# Swaps in an antibody Fv against a helix-turn-helix DNA binding domain protein

Target, a helix-turn-helix DNA binding domain protein: MMIDPQTRSLTDAGFNLADKIDEWLDGHAGLHAPSTIARGVKANTVEVWQVLQWLEREVMVDADGNGRLRKYGARMSHCYAR

Starting Fv, with the heavy (HC) and light (LC) variable domains each numbered sequentially: VH: EVKLLESGPGLVQPSQTLSLTCTVSGFSLTNYVVSWVRQPPGKGLEWIAAIFPDGGTDYNSALKSRLSINRDTSKSQVFLKMNSLQTEDTAIYFCTRDSIVSPLAYWGPGTMVTVSS VL: DIQMTQSPPSLSASLGDKVTITCQASQDIYDRLAWYQQKPGKAPRQLIRYAAHRMLGTPSRFSGSGSGRDFSFSISNVASEDIASYYCLQFYGLLTFGAGTKLEIK

In silico complex, binder last:
């Protein structure tokens, strides 16, 4: 289980999968479908999609496309200062 | 394998400028935040600067006027400069990398900087 | 800037004890808090992220809790290898550490 259904935040397993997704995106430029990322990290596509949605809500990945066509990639801008 | 390695002068005199280099491998500087963190002997950790994937920077507010962080992405190097050194700047200086969900997740072994006459 | 008040500055425990360290933020930082262990002469190691979530390889006897401004870190069944200093870090704004807690085993 990657998302806690009550808190809607990542579980420990969800955070670990997020790290794997992150390392894969580092090596693969551009935007990718959840199924492509799942093959790359050798994980379940639905679980990868759940983690990607959480990362997108946290503004940690770039995304484009609608619905099932939505693709995800490494985010290029970031800062700590509010 | 993610690796970070700090290098620097060891001993510097007060009023001089500190120049530190962090050489990284196993990841792209264009995808990860790299920070500098220091620790005076016997004291706590202090985050001092970060450089971001897009080249943007953040600094510890108390030190900002004396700090500059830069990088050369083609050489996988991050640089820290600190002006107007004083004895209280004596510390171990660590280079760190974030993960997407964990700040300061990977650490180098640190390099000791002693500011003394 | 966000200040982190960490307590206690030091503690001494017997093997098998449960110990608890606290951090209080000067403002709401939600769950943007991590915990680090630093053994003597070594670089820090992140044990916990997002207040409560163990890094891969963190033993289950380490736990974290809290949100908002008040956070706790506990070690159950303290072992001799737990001799270290422990730090909280807030990452809601510009990064700031707590002052640290030195754990000794008596």
């Amino acid at each position: 289980m990657m998302i806690d259904p009550q808190t809607r935040s990542l579980t420990d397993a969800g955070f670990n999968l997020a790290d794997k997704i992150d390392e894969w995106l580092d090596g693969h430029a551009g935007l990718h479908a959840p199924s492509t990322i799942a093959r790359g990290v050798k994980a379940n596509t639905v679980e990868v999609w759940q983690v990607l949605q959480w990362l997108e809500r946290e503004v940690m990945v770039d995304a484009d496309g609608n619905g099932r066509l939505r693709k995800y990639g490494a985010r290029m801008s970031h800062c700590y200062a509010r | 394998e993610v690796k970070l390695l700090e290098s620097g002068p060891g001993l510097v005199q007060p009023s001089q400028t500190l120049s530190l280099t962090c050489t990284v491998s196993g990841f792209s500087l264009t995808n990860y935040v790299v920070s500098w963190v220091r620790q005076p002997p016997g004291k706590g950790l202090e985050w001092i600067a970060a450089i971001f994937p897009d080249g943007g920077t953040d600094y510890n507010s108390a030190l900002k006027s004396r700090l500059s962080i830069n990088r050369d992405t083609s050489k996988s190097q991050v640089f820290l400069k600190m002006n107007s050194l004083q004895t209280e700047d004596t510390a171990i200086y660590f280079c760190t990398r974030d993960s997407i969900v964990s700040p300061l997740a990977y650490w180098g072994p640190g390099t000791m900087v002693t500011v003394s006459s | 800037d966000i200040q982190m008040t960490q307590s206690p500055p030091s503690l001494s425990a017997s093997l098998g004890d449960k110990v608890t360290i606290t951090c209080q933020a000067s403002q709401d930082i939600y769950d943007r808090l991590a915990w680090y262990q630093q053994k003597p002469g070594k670089a820090p190691r992140q044990l916990i992220r997002y207040a409560a979530h163990r890094m891969l390889g963190t033993p289950s006897r380490f736990s974290g809790s809290g949100s908002g401004r008040d956070f706790s870190f506990s070690i159950s069944n303290v072992a001799s290898e737990d001799i270290a200093s422990y730090y909280c870090l807030q990452f809601y704004g510009l990064l700031t550490f707590g002052a640290g807690t030195k754990l000794e085993i008596k």

Every structure and binding outcome here is a computed prediction, and none has been measured experimentally.

## Variant 1

Q: What does HC N31Y + HC Y32M + LC H53R, in CDR-H1 and CDR-L2, do to the starting design?

A: The predicted effect is neutral, so the start remains the running best. HC M32 gives up the tyrosine's hydrogen bonds to target D22, but HC Y31 takes over that role. LC R53 forms salt bridges with target D4 and D12 while still packing on T11 and F15. Gains and losses may cancel.

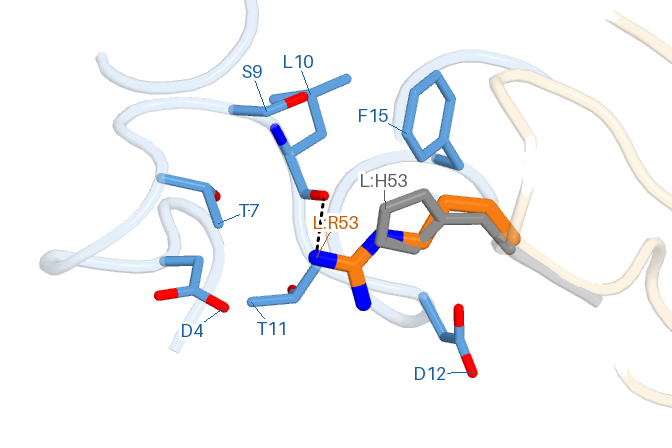
LC H53R near target D4, T11, D12 and F15, with the old side chain gray, the new one orange and target residues blue. Throughout, dashed lines are the polar contacts of just the one model drawn; the text follows the consensus of the predictions, so the two can differ.

## Variant 2

Q: How does LC H53M fare?

A: It brings a large predicted loss and is dropped. The histidine packs on target T11 and F15 and hydrogen-bonds to D12, a bond methionine cannot replace. That may be the cause, but the variant yields no reliable structure to inspect.

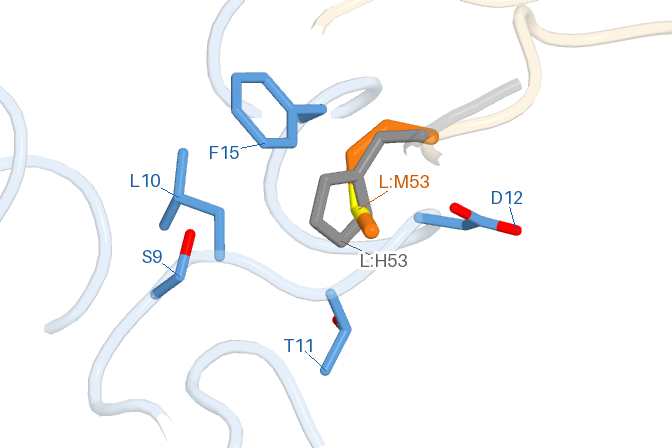
LC H53M beside target T11, D12 and F15.

## Variant 3

Q: What happens with LC H53K?

A: This swap is predicted to be damaging and is not kept. Lysine still lies against target F15 but loses T11 and D12. Positive charge alone seems insufficient: the side chain probably has to engage D12, as histidine and arginine do.

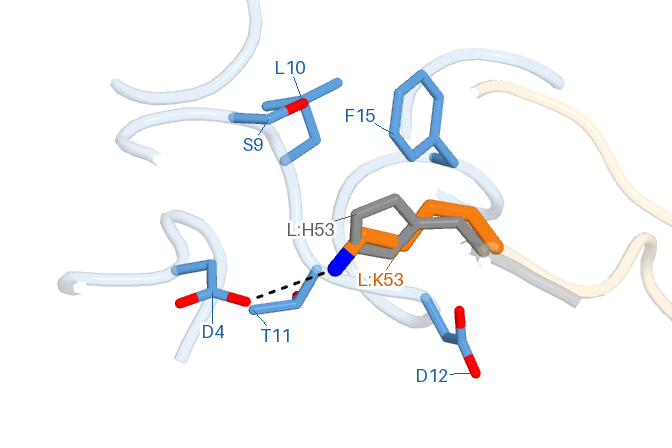
LC H53K with target T11, D12 and F15.

## Variant 4

Q: What follows from HC F52S + LC R54V + LC G93R, in CDR-H2, CDR-L2 and CDR-L3?

A: The set is predicted to be tolerated, leaving the running best unchanged. HC S52 trades aromatic packing on target loop residues H78, C79 and Y80 for a hydrogen bond to the H78 backbone, which may compensate. The LC positions have little target contact before or after.

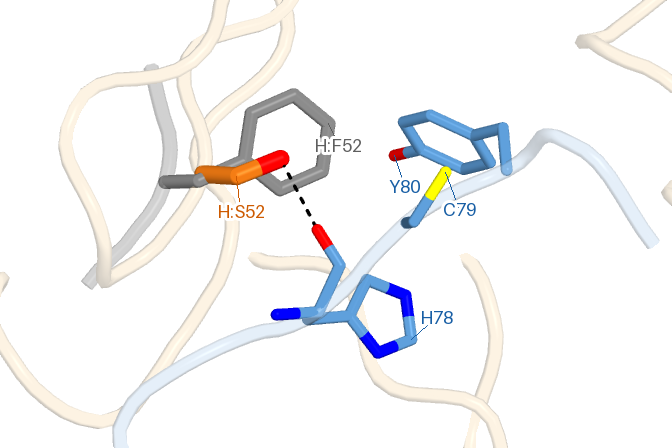
HC F52S next to target H78, C79 and Y80.

## Variant 5

Q: How does HC A50L + LC R32N + LC R54Y, in CDR-H2, CDR-L1 and CDR-L2, compare?

A: The predicted effect is negative, and the set is discarded. HC L50 packs on target Y80 as alanine does, and LC Y54 adds a backbone hydrogen bond to D12. However, LC N32 loses the arginine's salt bridge with target E58, and HC Y32 and I100 each lose a hydrogen bond to target D22. These losses are plausible causes, though no swap can be singled out.

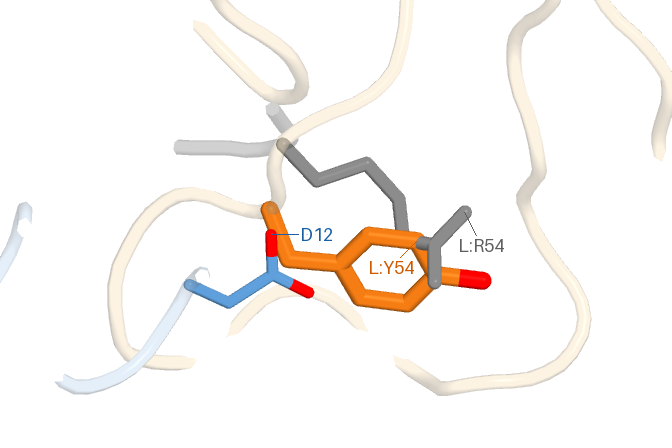
LC R54Y near target D12.

## Variant 6

Q: What is the effect of HC D54E in CDR-H2?

A: Predicted binding is about the same, so the start stays. The aspartate packs on target S77 and makes a backbone-to-backbone hydrogen bond with M76, while the longer glutamate only grazes M76. Those contacts appear dispensable here.

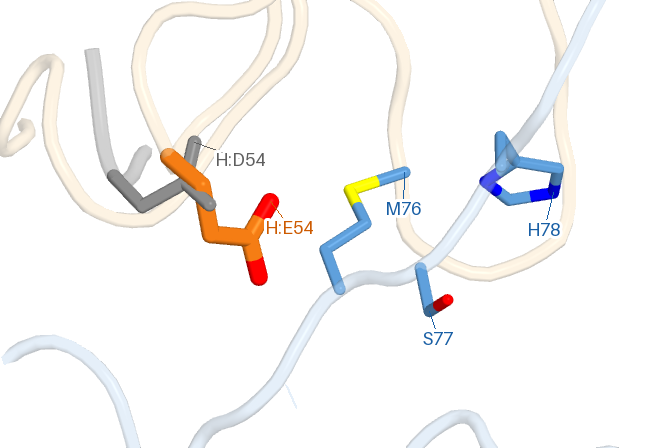
HC D54E alongside target M76, S77 and H78.

## Variant 7

Q: What does LC G93Q do in CDR-L3?

A: It is predicted to be tolerated but is not adopted. Glycine only brushes target Y80, and glutamine finds no lasting partner, so little changes at the interface.

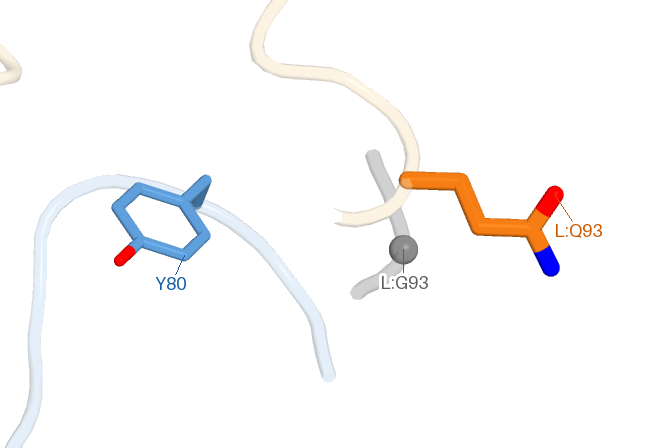
LC G93Q near target Y80.

## Variant 8

Q: How does the neighboring swap LC L94Q fare?

A: There is no clear predicted gain or loss, and the start remains the running best. The polar glutamine gives up leucine's packing on target Y80 and A81. Other binder residues also surround Y80, which may cushion the change.

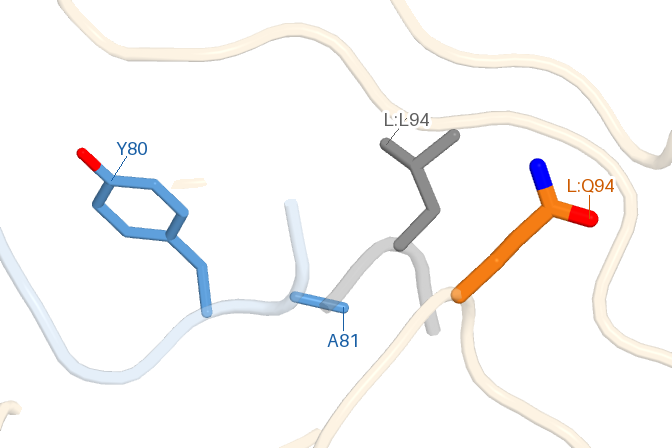
LC L94Q with target Y80 and A81.

## Variant 9

Q: What happens with HC Y32R in CDR-H1?

A: It is predicted to stabilize the complex and becomes the running best. Tyrosine packs on target D22 and D26 and hydrogen-bonds to D22. Arginine keeps the bond to the D22 backbone and forms salt bridges with both aspartates, as HC R97 now does too. These acids lie one helical turn apart, so a long, positive side chain probably suits them. HC N31 shifts from target D26 to A74.

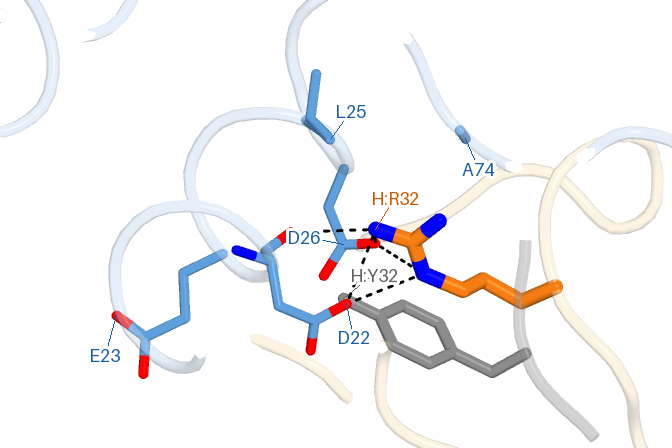
HC Y32R by target D22, L25 and D26.

## Variant 10

Q: What does HC N31Q do on top of that?

A: The predicted effect is positive, and the swap is carried forward. Asparagine packs on target A74, while the longer glutamine also reaches A29. HC V33 gains packing on target H78. The extra reach may give a closer fit against these loops.

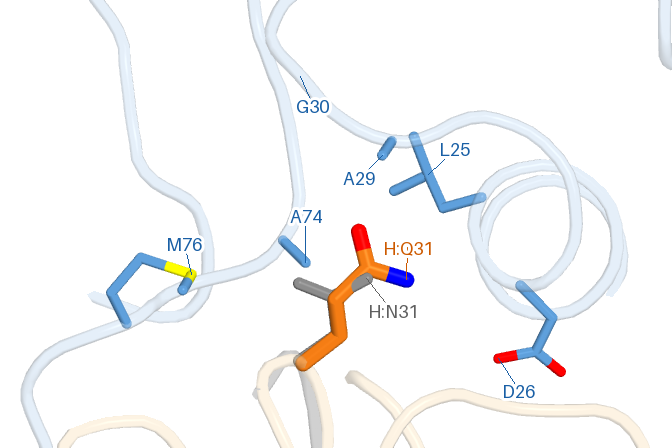
HC N31Q near target D26, A29 and A74.

## Variant 11

Q: What results from HC P53G + HC P103D + LC D31Q, in CDR-H2, CDR-H3 and CDR-L1?

A: The set gives a predicted gain and joins the running best. HC G53 replaces proline's packing on target M76 with a backbone-to-backbone hydrogen bond, perhaps helped by glycine's flexibility. HC D103 exchanges packing on target Y80 for a hydrogen bond to it and a salt bridge with R75. LC position 31 only skims target S9 either way.

Elsewhere, HC D58 pairs with target R82, and HC Q31 leaves target A74. Better charge matching to this loop is a plausible explanation, but the swaps' individual shares are unknown.

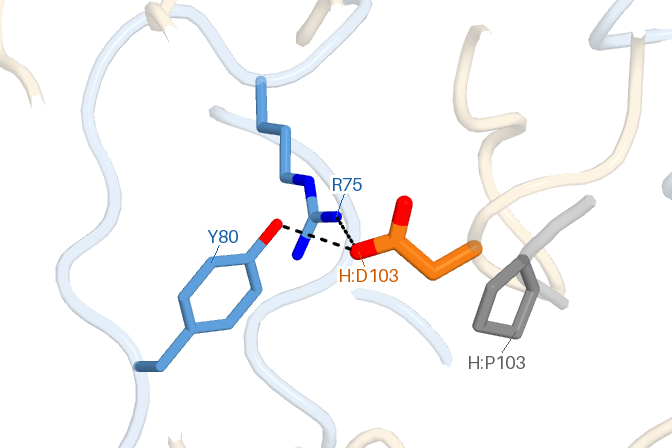
HC P103D with target R75 and Y80.

## Variant 12

Q: How does HC F27M, in CDR-H1, compare with the running best?

A: The predicted effect is neutral, so phenylalanine stays. Its ring packs on target D26, which methionine scarcely reaches. That nonpolar contact with an acidic residue seems to contribute little.

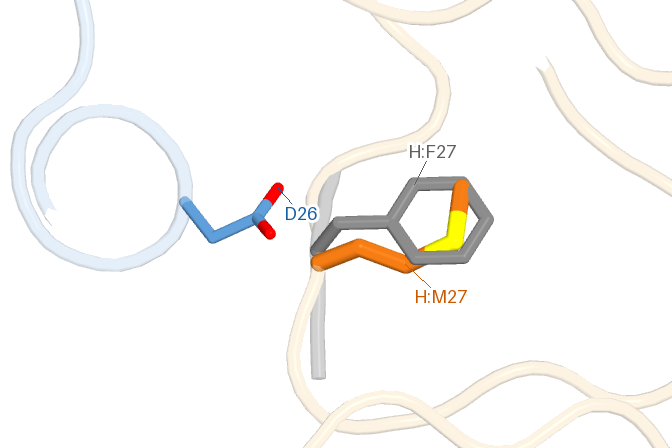
HC F27M beside target D26.

## Variant 13

Q: What comes of HC T30W in the same loop?

A: It is predicted to be tolerated, without displacing the running best. Threonine and tryptophan both make only glancing contact with target M76, so the added bulk finds little to pack against.

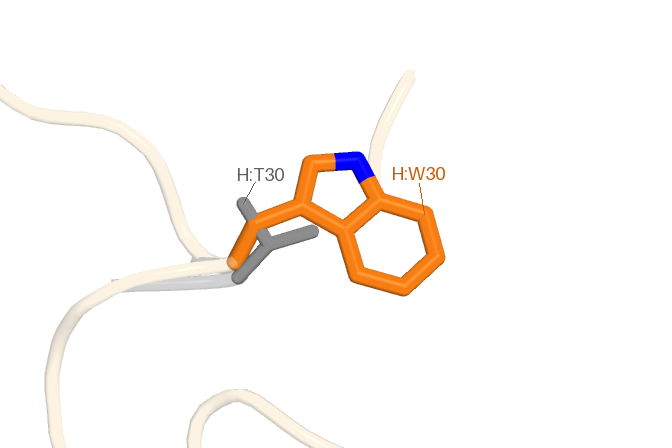
HC T30W, with no target residue close enough to be drawn.

## Variant 14

Q: What does HC F52I do in CDR-H2?

A: Predicted binding hardly moves, and the swap is left out. Phenylalanine packs on target H78 and Y80, whereas isoleucine keeps only H78. Together with the serine in variant 4, this suggests that the ring is optional.

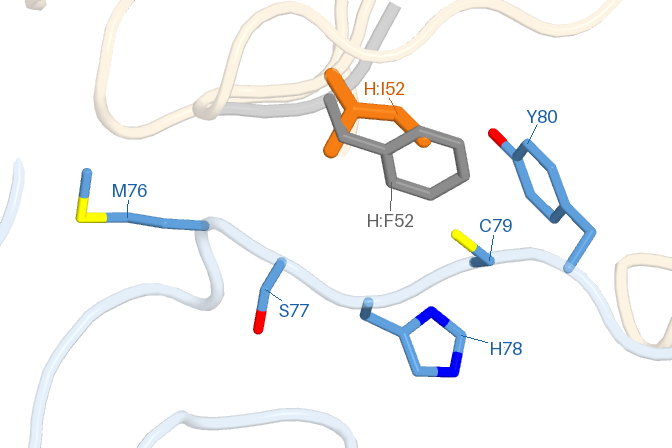
HC F52I near target H78, C79 and Y80.

## Variant 15

Q: How does HC R32H fare?

A: It is predicted to destabilize the complex severely and is rejected. Histidine hydrogen-bonds to target D26 but loses the arginine's salt bridges and its bond to the D22 backbone. Being shorter and mostly uncharged, it probably cannot serve both aspartates.

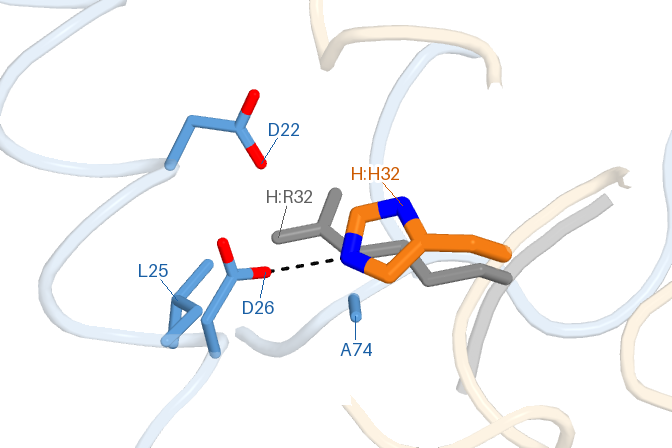
HC R32H with target D22 and D26.

## Variant 16

Q: What happens with HC R32Q?

A: The predicted loss is large, so arginine stays. Glutamine likewise manages only a hydrogen bond to target D26. HC I100 also loses its bond to target D22, and HC D58 its salt bridge with target R82. Hydrogen bonding to D26 appears to be a poor substitute for charge pairing across this patch.

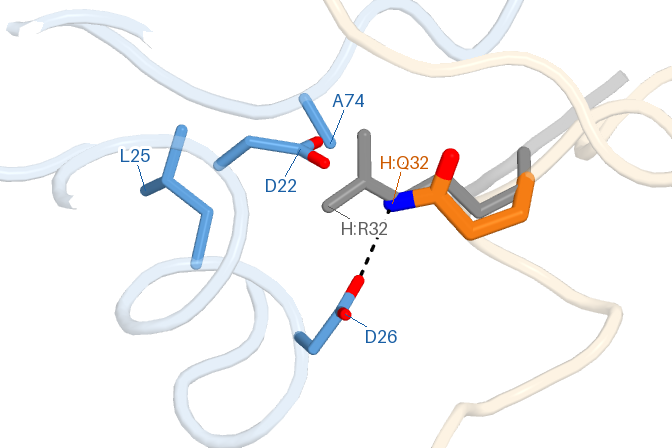
HC R32Q beside target D22 and D26.

## Variant 17

Q: What is the effect of LC L95P in CDR-L3?

A: The swap is predicted to be tolerated, and the running best stands. Proline packs on target Y80 as leucine does, suggesting that either nonpolar side chain can fill the role.

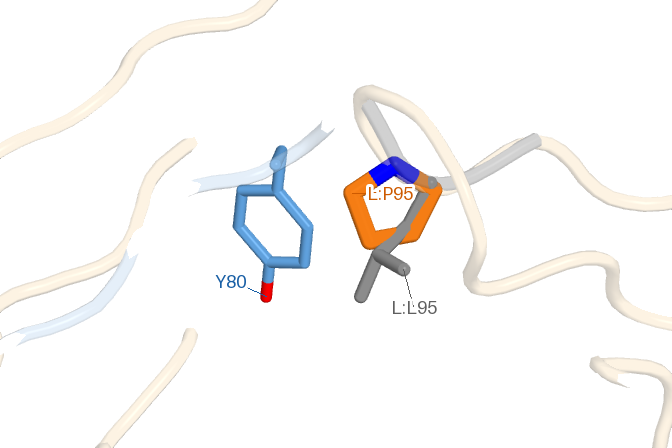
LC L95P next to target Y80.

## Variant 18

Q: What does HC S102N + LC R32E + LC R49Q, in CDR-H3, CDR-L1 and the framework, do?

A: The set is predicted to be highly damaging and is discarded. In the running best, LC R32 forms a salt bridge with target E58, LC R49 forms one with target D19 and packs on F15, and HC S102 hardly meets the target. The variant has no dependable modelled structure. Removing these positive charges and placing an acid near E58 could explain the result, though the swaps are not separated.

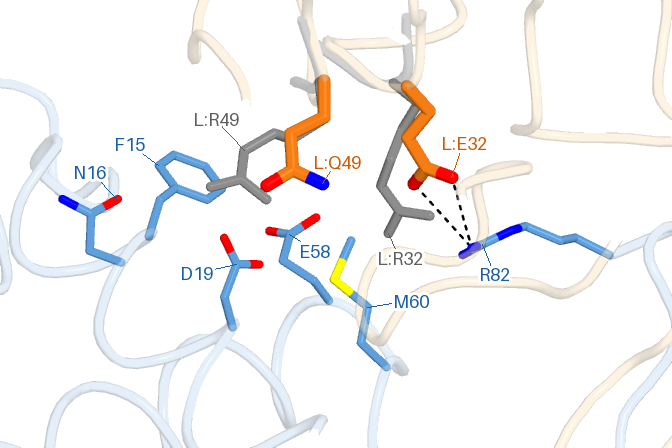
LC R49Q and LC R32E with target F15, D19 and E58.

## What this target wants from a binder

The best design is variant 11, which carries HC N31Q + HC Y32R + HC P53G + HC P103D + LC D31Q. Its interface is modelled with confidence, and its predicted binding is far better than the start's.

Final Fv: VH: EVKLLESGPGLVQPSQTLSLTCTVSGFSLTQRVVSWVRQPPGKGLEWIAAIFGDGGTDYNSALKSRLSINRDTSKSQVFLKMNSLQTEDTAIYFCTRDSIVSDLAYWGPGTMVTVSS VL: DIQMTQSPPSLSASLGDKVTITCQASQDIYQRLAWYQQKPGKAPRQLIRYAAHRMLGTPSRFSGSGSGRDFSFSISNVASEDIASYYCLQFYGLLTFGAGTKLEIK

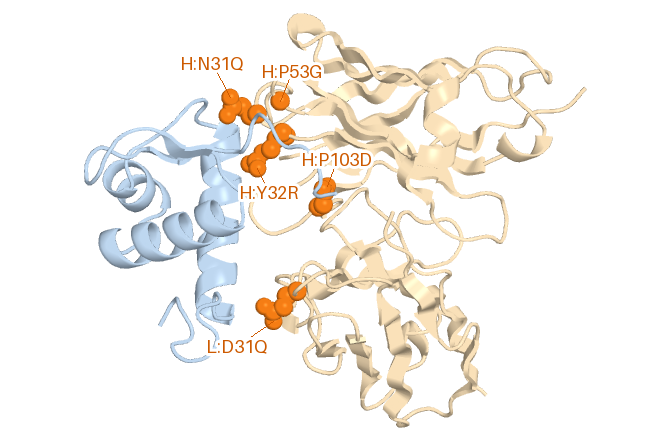
The whole final complex, with the target pale blue, the binder pale orange and side chains that differ from the start as orange spheres.

The predictions favor arginines facing the target's acidic helices. The clearest case is HC R32, which joins HC R97 against target D22 and D26. LC R49 pairs with target D19 and LC R32 with target E58, although these arginines are only replaced alongside other swaps. LC position 53 appears to need a side chain that both bonds to target D12 and packs on F15, as histidine does.

Toward the target's loops, the predictions favor glutamine at HC 31 and, as part of a combined change, glycine at HC 53 and aspartate at HC 103. Here the binder supplies the acids, with HC D98 and D103 meeting target R75 and HC D58 meeting target R82.

Hydrophobic packing completes the modelled interface: HC I100 on target I21, L55 and V61, HC V101 and LC Y50 on target F15, and LC L94 and L95 on target Y80. The residues tried around Y80 at HC 52 and LC 93 to 95 allow some variety.

The predictions argue against histidine or glutamine at HC 32, methionine or lysine at LC 53, and combinations that strip the LC arginines from target D19 or E58. Extra bulk at positions that scarcely reach the target brings no predicted benefit.